# Meeting a Tryptophan at the Edge of a Sheet

A tryptophan is the landmark of this site on an ACT domain-containing protein from Vagococcus. It sits on a strand that offers a binder two things: backbone hydrogen bonds and a broad aromatic ring to lean against. Every structure and binding effect described here is computed, not measured.

The target sequence: MKLLLNEEEHYSVVQFPASYQPNMVEMKGFKSVIWTAEECSVVAVTAQLDPTEAIAVEDGWVLLQISGVLDFALTGILTQIANPLAEAGVSIFALSTYNTDYVLLKAVDVERSLPVLAAAGHQVTTA

The starting design, an 86-residue minibinder: GAEREALEKVVAFISSTLAEQAGDGPAHVRIRAPKDGSDGPVDYNGLAAMLPYLLEDLKDYDLSVIAIDDEENDVLDVSITARKRQ

Co-folded model of the target and the binder:
């Protein structure tokens, strides 16, 4: 797969109470908000988050994005990225939409993840 | 006013569409809106304004909103997914 990595934008994965409503106007670029009965999970650029009501915060993530148009006949796209990283001991946080998948890596793990992804047949372009 | 009425219609359409589809599993809506709202009521401010109403309409659902700027086409690409809670 062709993958795009922007190391200059750092993301946080934040757990909020289920009743939390983030200020979407303040969050530019890539953002994800998921409400369940138990929590509101937010992924956004670290500088754009207000962690005041946060239950838990994980900083230091970078976005790895699949480049180009996905073919829905393809299966295991996320697994093809996640399995090599897991075997190398790299933690990921994955988000799936109808159209594509987004994977977050810890910034400190990027250097060791690149050869793992290349050996798995992926091409990673940095922004 | 007219802006509020347009937004309320979009919210009602999204909510009813998601609820109708989710009867058989997860439901999805994708919105590609100009960043300045020039081709409809959905932009950065419109998305923020819709959110409390969507949450109320879909309070029995797990709701996912993922949005990214499509800089090449100057649009906001928004994916909304709803799954009825068990």
């Amino acid at each position: 797969m062709k993958l795009l990595l922007n190391e200059e934008e750092h993301y946080s994965v934040v757990q909020f109470p289920a009743s939390y409503q983030p200020n979407m106007v303040e969050m530019k670029g890539f953002k994800s908000v998921i409400w369940t009965a138990e929590e509101c999970s937010v992924v956004a650029v670290t500088a754009q988050l207000d962690p005041t009501e946060a239950i838990a915060v994980e900083d230091g993530w970078v976005l790895l994005q699949i480049s180009g148009v996905l073919d829905f006949a393809l299966t295991g796209i996320l697994t093809q990225i996640a399995n090599p990283l897991a075997e190398a001991g790299v933690s990921i946080f994955a988000l799936s939409t109808y159209n594509t998948d987004y994977v977050l890596l810890k910034a400190v793990d990027v250097e060791r993840s690149l050869p793992v992804l290349a050996a798995a047949g992926h091409q990673v372009t940095t922004a | 006013g007219a802006e509020r009425e347009a937004l309320e219609k979009v919210v009602a359409f999204i909510s009813s569409t998601l609820a109708e589809q989710a009867g058989d599993g997860p439901a999805h809506v994708r919105i590609r809106a100009p960043k300045d709202g020039s081709d409809g009521p959905v932009d950065y401010n419109g998305l923020a304004a819709m959110l409390p109403y969507l949450l109320e309409d879909l309070k029995d659902y797990d709701l996912s909103v993922i949005a990214i700027d499509d800089e090449e086409n100057d649009v906001l690409d928004v994916s909304i997914t709803a799954r009825k809670r068990q």

The binder's second strand pairs with that target strand, joining binder L63, V65 and A67 to the backbone of target W35, V33 and K31. Its second helix covers target Q21, M24 and W35, while its first and third strands reach the target's T97–N99 loop.

Each variant makes substitutions in the running best binder, and they carry forward only if it comes out ahead.

## The paired strand and the helix beside it

Problem: Binder L63 pairs with and rests against target W35, while binder S64 grazes target V33 and I34. Rank L63R with S64E against the running best: which binds more strongly?

Solution: The running best is predicted to bind more strongly. Both new residues only skim the target, and the backbone bond to W35 disappears. Two charged side chains may unsettle this end of the pairing.

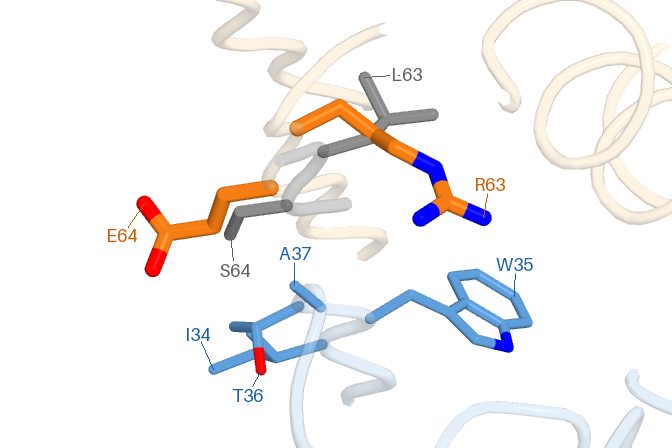
L63R and S64E near target W35 and T36, with the old binder overlaid on the new pose, old side chains gray, new ones orange and target residues blue. Only one of the repeated predictions is pictured each time, with dashes for its possible hydrogen bonds; a bond that most other predictions lack is treated as absent in the text.

Problem: On the helix, binder L47 and P52 graze target M24 and Q21 respectively; on the strand, I66 nestles among target F30, S32 and T97. Does combining L47N, P52A and I66M sacrifice binding strength?

Solution: Yes, predicted strength falls sharply. M66 additionally reaches target L95 and A52 meets target W35, but binder L51 and L55 both leave that ring. The helix seems to sit less well.

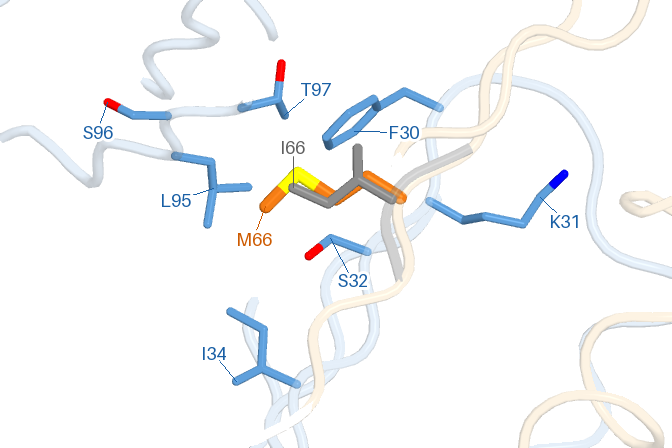
I66M among target F30, S32, L95 and T97.

Problem: Binder D62 touches target T36, I66 covers the target's F30 patch, and A67 pairs with target K31. If a variant with D62S, I66S and A67D were built, would it beat the running best?

Solution: Probably not; it is expected to fall far short. No reliable binding arrangement emerges. Trading two nonpolar strand residues for polar ones plausibly removes important packing.

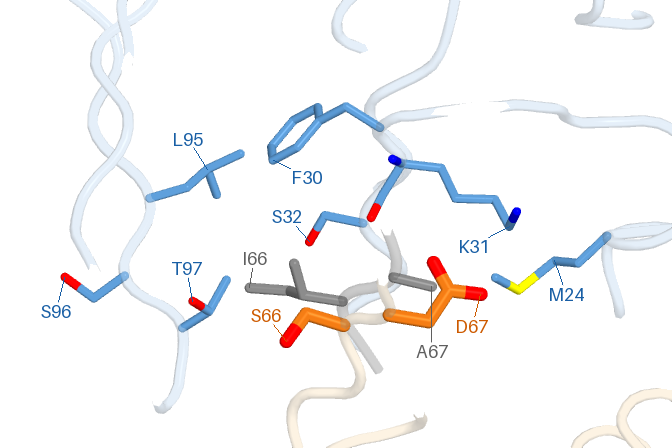
I66S and A67D near target F30, K31, S32 and T97.

Problem: Binder L55 and L63 both contact target W35, and L55 also meets target Q21. Which binds more strongly, the L55I and L63V variant or the running best?

Solution: Neither; they look equivalent in the model, so the leucines stay. Both replacements touch W35, and V63 keeps the backbone bond, although I55 loses Q21. Branched aliphatic residues appear fairly interchangeable here.

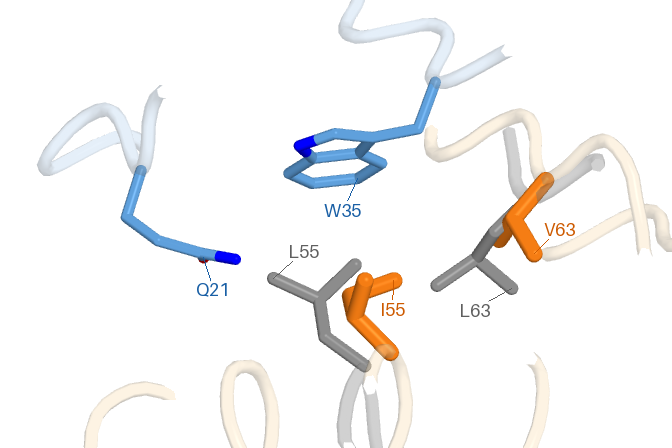
L63V and L55I beside target Q21 and W35.

## Between the center and the flanking loops

Problem: Binder R30 touches target N99, while binder R85 lies against target T36 and A37 and hydrogen-bonds to the T36 backbone. Do R30S and R85Y sacrifice binding strength?

Solution: Yes, computed strength drops. S30 contacts target Y98 instead, and Y85 bonds to the A37 backbone but leaves T36. Losing that hold may matter, though the two substitutions cannot be separated.

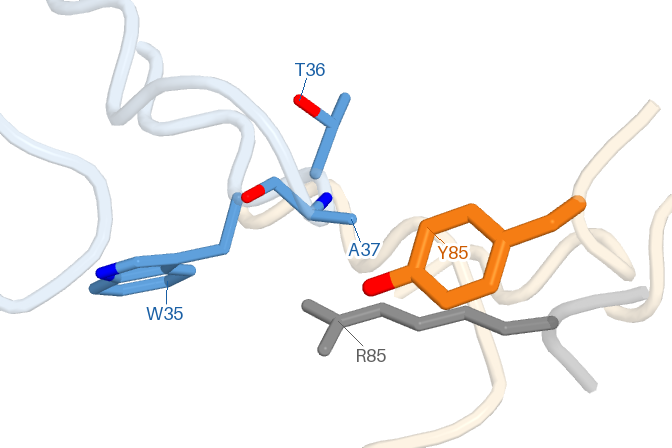
R85Y beside target W35, T36 and A37.

Problem: Binder Y44 brushes target V25, K28 and K31; V65 pairs with target V33 and touches W35; I68 meets target F30. Would a variant with Y44R, V65R and I68M beat the running best?

Solution: Probably not; it is predicted to bind far more weakly and cannot be placed with confidence. Arginine at 65 is a likely culprit, since burying a charge in a nonpolar center is costly.

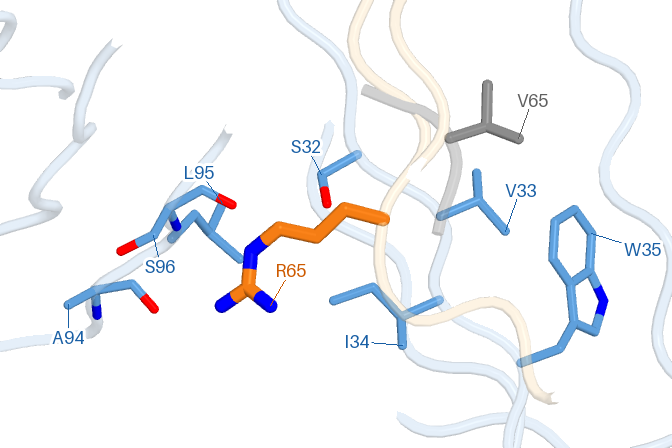
V65R overlaid on the earlier pose, near target V33, I34 and W35.

Problem: Binder P52 lightly touches target Q21, and D62 rests on target T36. How does P52L with D62L rank against the running best?

Solution: The running best is far stronger by prediction. The variant has no dependable pose, so contacts cannot explain the loss.

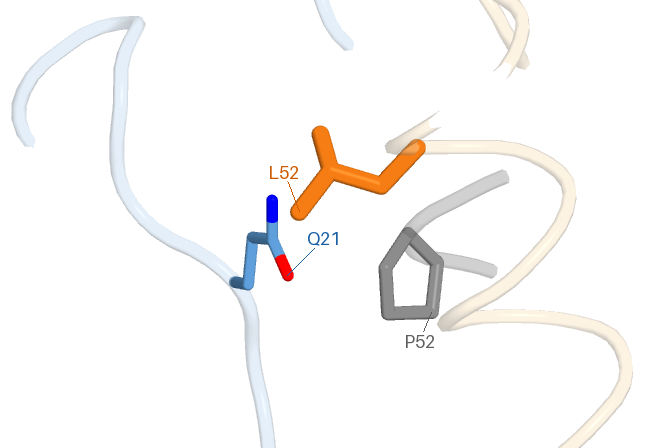
P52L overlaid on the earlier pose, beside target Q21.

Problem: Binder Y44 and L47 make only glancing contact around target V25 and M24, while I68 sits against target F30. Do Y44E, L47F and I68V sacrifice binding strength?

Solution: No, predicted strength improves, and this becomes the running best. E44 settles against V25, V68 keeps F30, and F47 has no consistent partner. Binder D69 gains a salt bridge to target K31, and binder V65 reaches M24. An acid at 44 may suit the nearby target lysines, but the credit belongs to the trio.

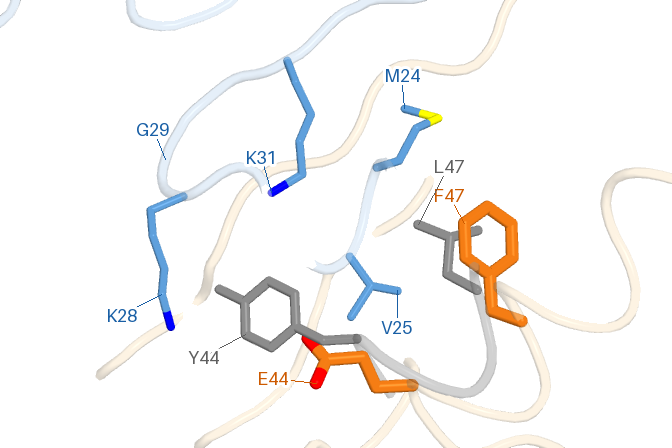
Y44E and L47F near target M24, V25, K28 and K31.

## The patch around target F30

Problem: Binder V65 now touches target M24 and W35, while I66 and V68 share target F30. If built, would a variant with V65F, I66S and V68Y beat the running best?

Solution: Probably not; modelled binding is much weaker. S66 hydrogen-bonds to target S32 and Y68 to target Q65, but position 66 loses its packing and F65 loses M24. The new polar bonds apparently cannot replace a snug nonpolar fit.

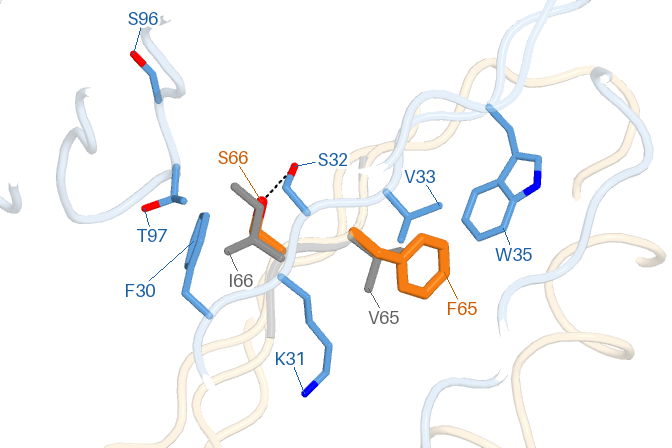
V65F and I66S near target F30, S32, V33 and W35.

Problem: Binder I66 contacts target F30, S32 and T97, and A67 pairs with target K31. Which binds more strongly, the I66D and A67Q variant or the running best?

Solution: The running best, by a wide predicted margin. No trustworthy complex emerges. Aspartate forms strands poorly and is costly to remove from water, which probably makes it a bad neighbor for F30.

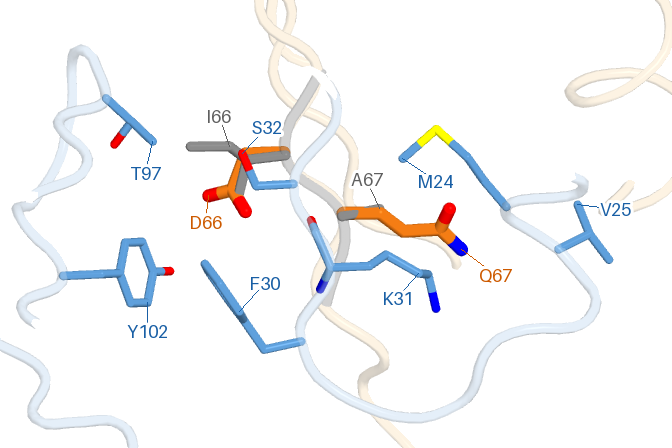
I66D and A67Q overlaid on the earlier pose, near target F30, K31 and S32.

## The helix face and the length of the strand

Problem: Binder P52 now rests against target Q21, while helical residues T17 and A49 have no lasting target contact. Do T17S, A49S and P52A sacrifice binding strength?

Solution: Yes, the prediction weakens. A52 only brushes Q21, and neither serine engages the target. The lighter contact could be responsible, as could serine's modest tendency to form helices.

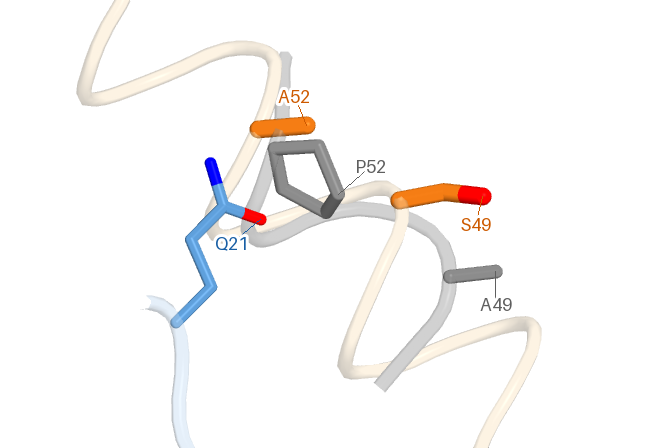
P52A and A49S, shown with target Q21.

Problem: Binder R30 now only grazes target N99, and L63 holds target W35. Would a variant with R30A and L63F beat the running best?

Solution: Probably not; it is expected to fall short. A30 has no stable contact, while F63 keeps both the backbone bond and the ring contact. Phenylalanine may be too bulky, but the contacts show no clear cause.

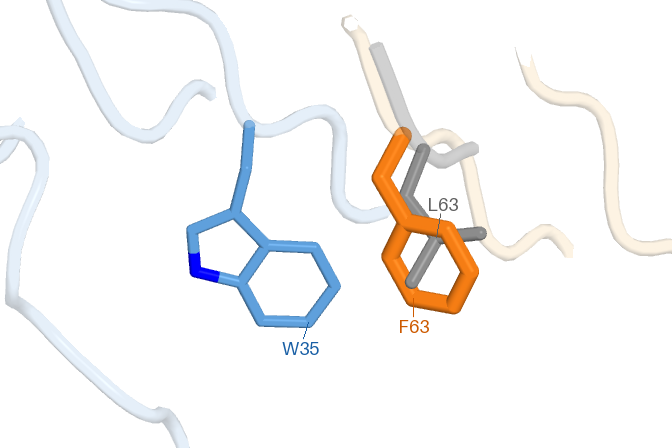
L63F against target W35.

Problem: Binder P52 meets target Q21, and I66 covers the target's F30 patch. Where does P52V with I66M rank against the running best?

Solution: Below it in predicted strength. M66 extends to target L95 and S96, yet V52 hardly reaches Q21 and binder S79 loses target T97. A longer reach need not mean a better fit.

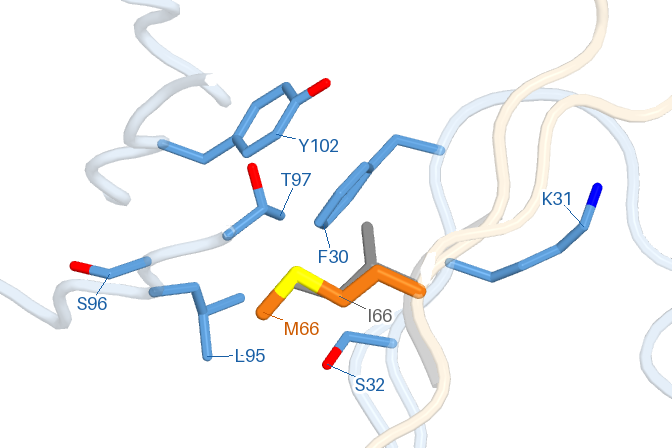
I66M among target F30, L95, S96 and T97.

Problem: Binder D62 touches target T36, S64 skims target V33 and I34, and D69 both hydrogen-bonds to the target's G29 backbone and forms a salt bridge with K31. Do D62S, S64N and D69Y sacrifice binding strength?

Solution: Yes, the computed loss is large, and the binder's placement becomes uncertain. Tyrosine cannot form that salt bridge, and replacing both aspartates may loosen both ends of the strand.

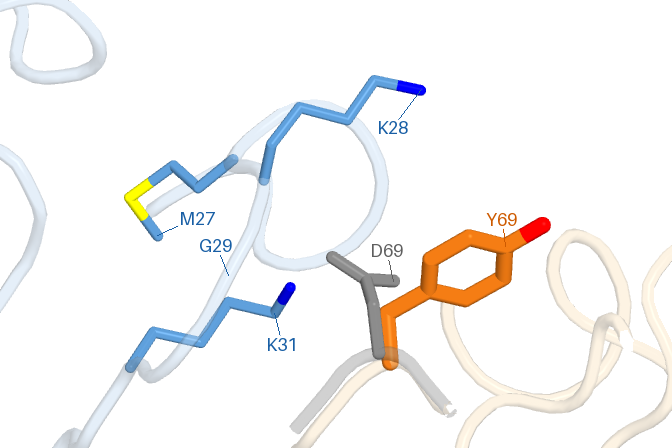
D69Y overlaid on the earlier pose, near target K28, G29 and K31.

Problem: Binder L51 leans on target W35 and P52 on target Q21, while third-strand L76 grazes target V25 and K31. If built, would a variant with L51E, P52Y and L76F beat the running best?

Solution: Probably not; it is predicted to trail badly. Y52 scarcely meets Q21, and F76 finds no regular partner. E51 lies against target M24 and W35, where a carboxylate likely loses water without gaining a countercharge.

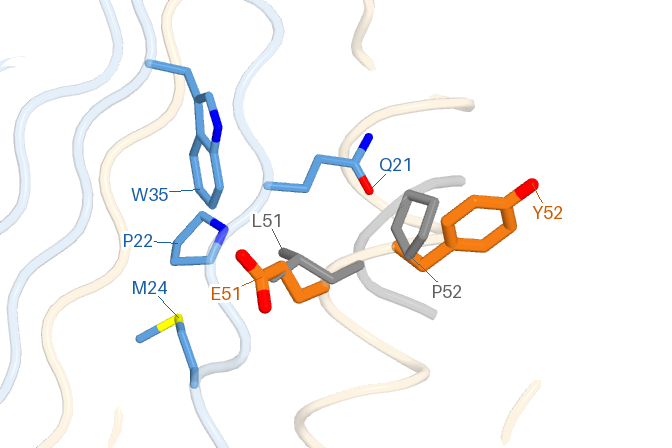
L51E and P52Y near target Q21, M24 and W35.

Problem: Binder L55 touches target Q21 and W35, and I66 touches target F30, S32 and T97. Which binds more strongly, the L55I and I66K variant or the running best?

Solution: The running best has the stronger modelled binding. Both replacements keep their partners, but binder D69 loses its bonds to target G29 and K31, and binder S79 leaves T97. Since L55I is tolerated in an earlier variant, the charge at 66 is the likelier cause.

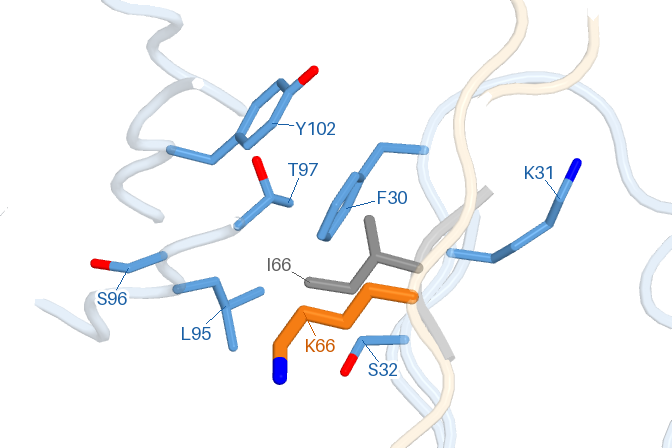
I66K among target F30, K31, S32 and T97.

Problem: Binder L63 and V65 pair with the target strand and contact its W35, with V65 also touching target M24. Do L63I and V65I sacrifice binding strength?

Solution: No, predicted strength is preserved, and the running best stays as it is. The isoleucines keep all those contacts, as might be expected of nonpolar residues that favor strands.

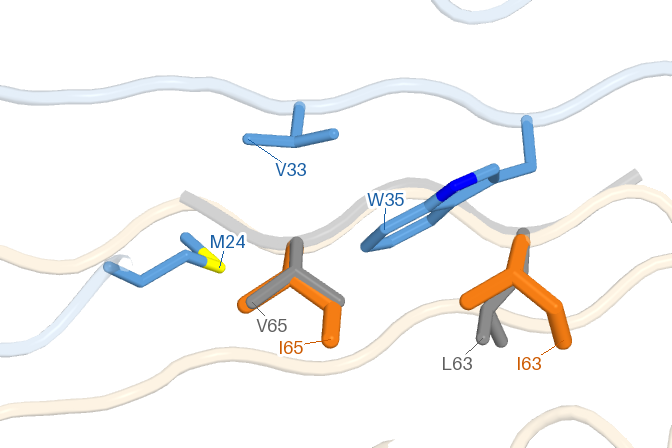
V65I and L63I beside target M24, V33 and W35.

## The rim of the interface

Problem: Binder R30 brushes target N99, and D74, on the third strand, makes no persistent contact. Would a variant with R30E and D74N beat the running best?

Solution: Most likely, yes; it is predicted to bind better and becomes the running best. E30 only skims the target's T97–N99 loop, and N74 stays uninvolved. However, binder F47 now meets target M24, and binder D69 adds backbone pairing with target G29. The benefit may come indirectly, from how the binder sits.

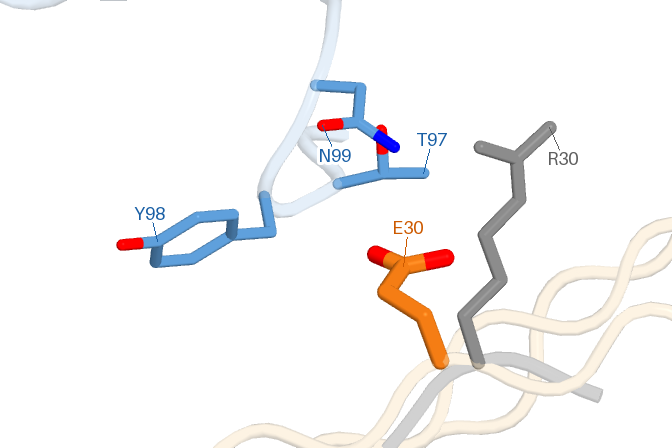
R30E near target T97, Y98 and N99.

Problem: Binder E44 rests on target V25, and F47 on target M24. Rank E44R with F47A against the running best: which binds more strongly?

Solution: The running best is computed to be far stronger. R44 hydrogen-bonds to the backbone of target V25 and M27 but brings positive charge near target K31. A47 loses M24, and binder D69 loses its backbone pairing with target G29. Repulsion and lost packing may both contribute.

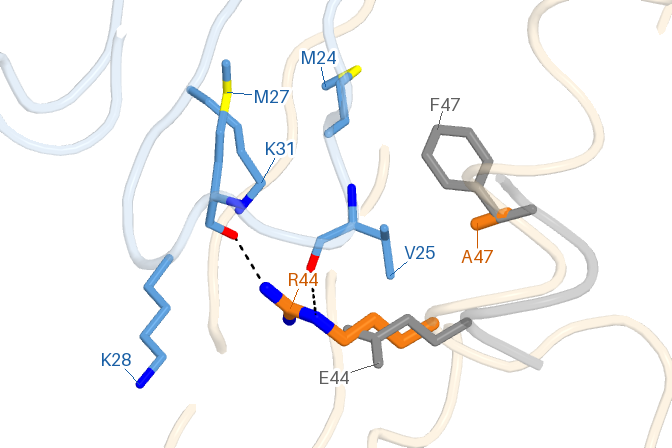
E44R and F47A near target M24, V25, M27 and K31.

## What this target wants

The best design overall carries R30E, Y44E, L47F, I68V and D74N. It is predicted to bind far better than the start, with a confidently modelled interface.

Its sequence: GAEREALEKVVAFISSTLAEQAGDGPAHVEIRAPKDGSDGPVDENGFAAMLPYLLEDLKDYDLSVIAVDDEENNVLDVSITARKRQ

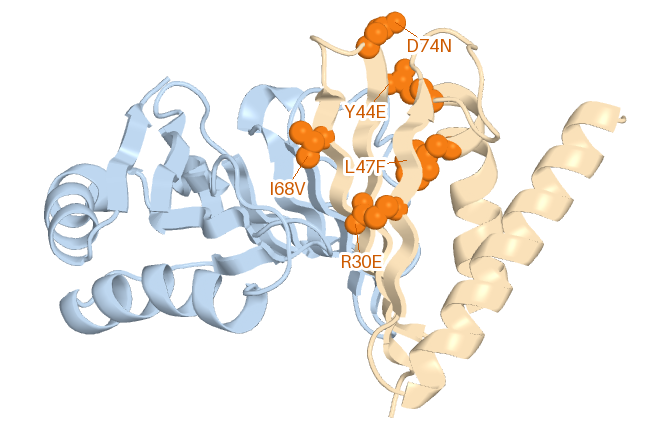
The final complex, with the target pale blue, the binder pale orange and side chains that differ from the start as orange spheres.

The predictions favor a binder strand whose positions 63, 65, 67 and 69 pair with the backbone of target W35, V33, K31 and G29. Around W35 they favor aliphatic binder side chains: leucine at 51, leucine or isoleucine at 55, either of those or valine at 63, and valine or isoleucine at 65. Target F30 suits isoleucine at binder 66 and a branched nonpolar residue at 68, with a small alanine between them.

At the rim, the favored binder places acidic E44 and D69 near the target's lysines and F47 against target M24. It also keeps P52, D62 and R85 and takes E30 together with N74, though every one of these preferences is inferred from combined substitutions.

Variants with charged or aromatic residues in the aliphatic center, anything but isoleucine at 66, or arginine at 44 are all predicted to bind more weakly. The computed preference is for a compact nonpolar center along an intact strand pairing, with complementary charge at its edge.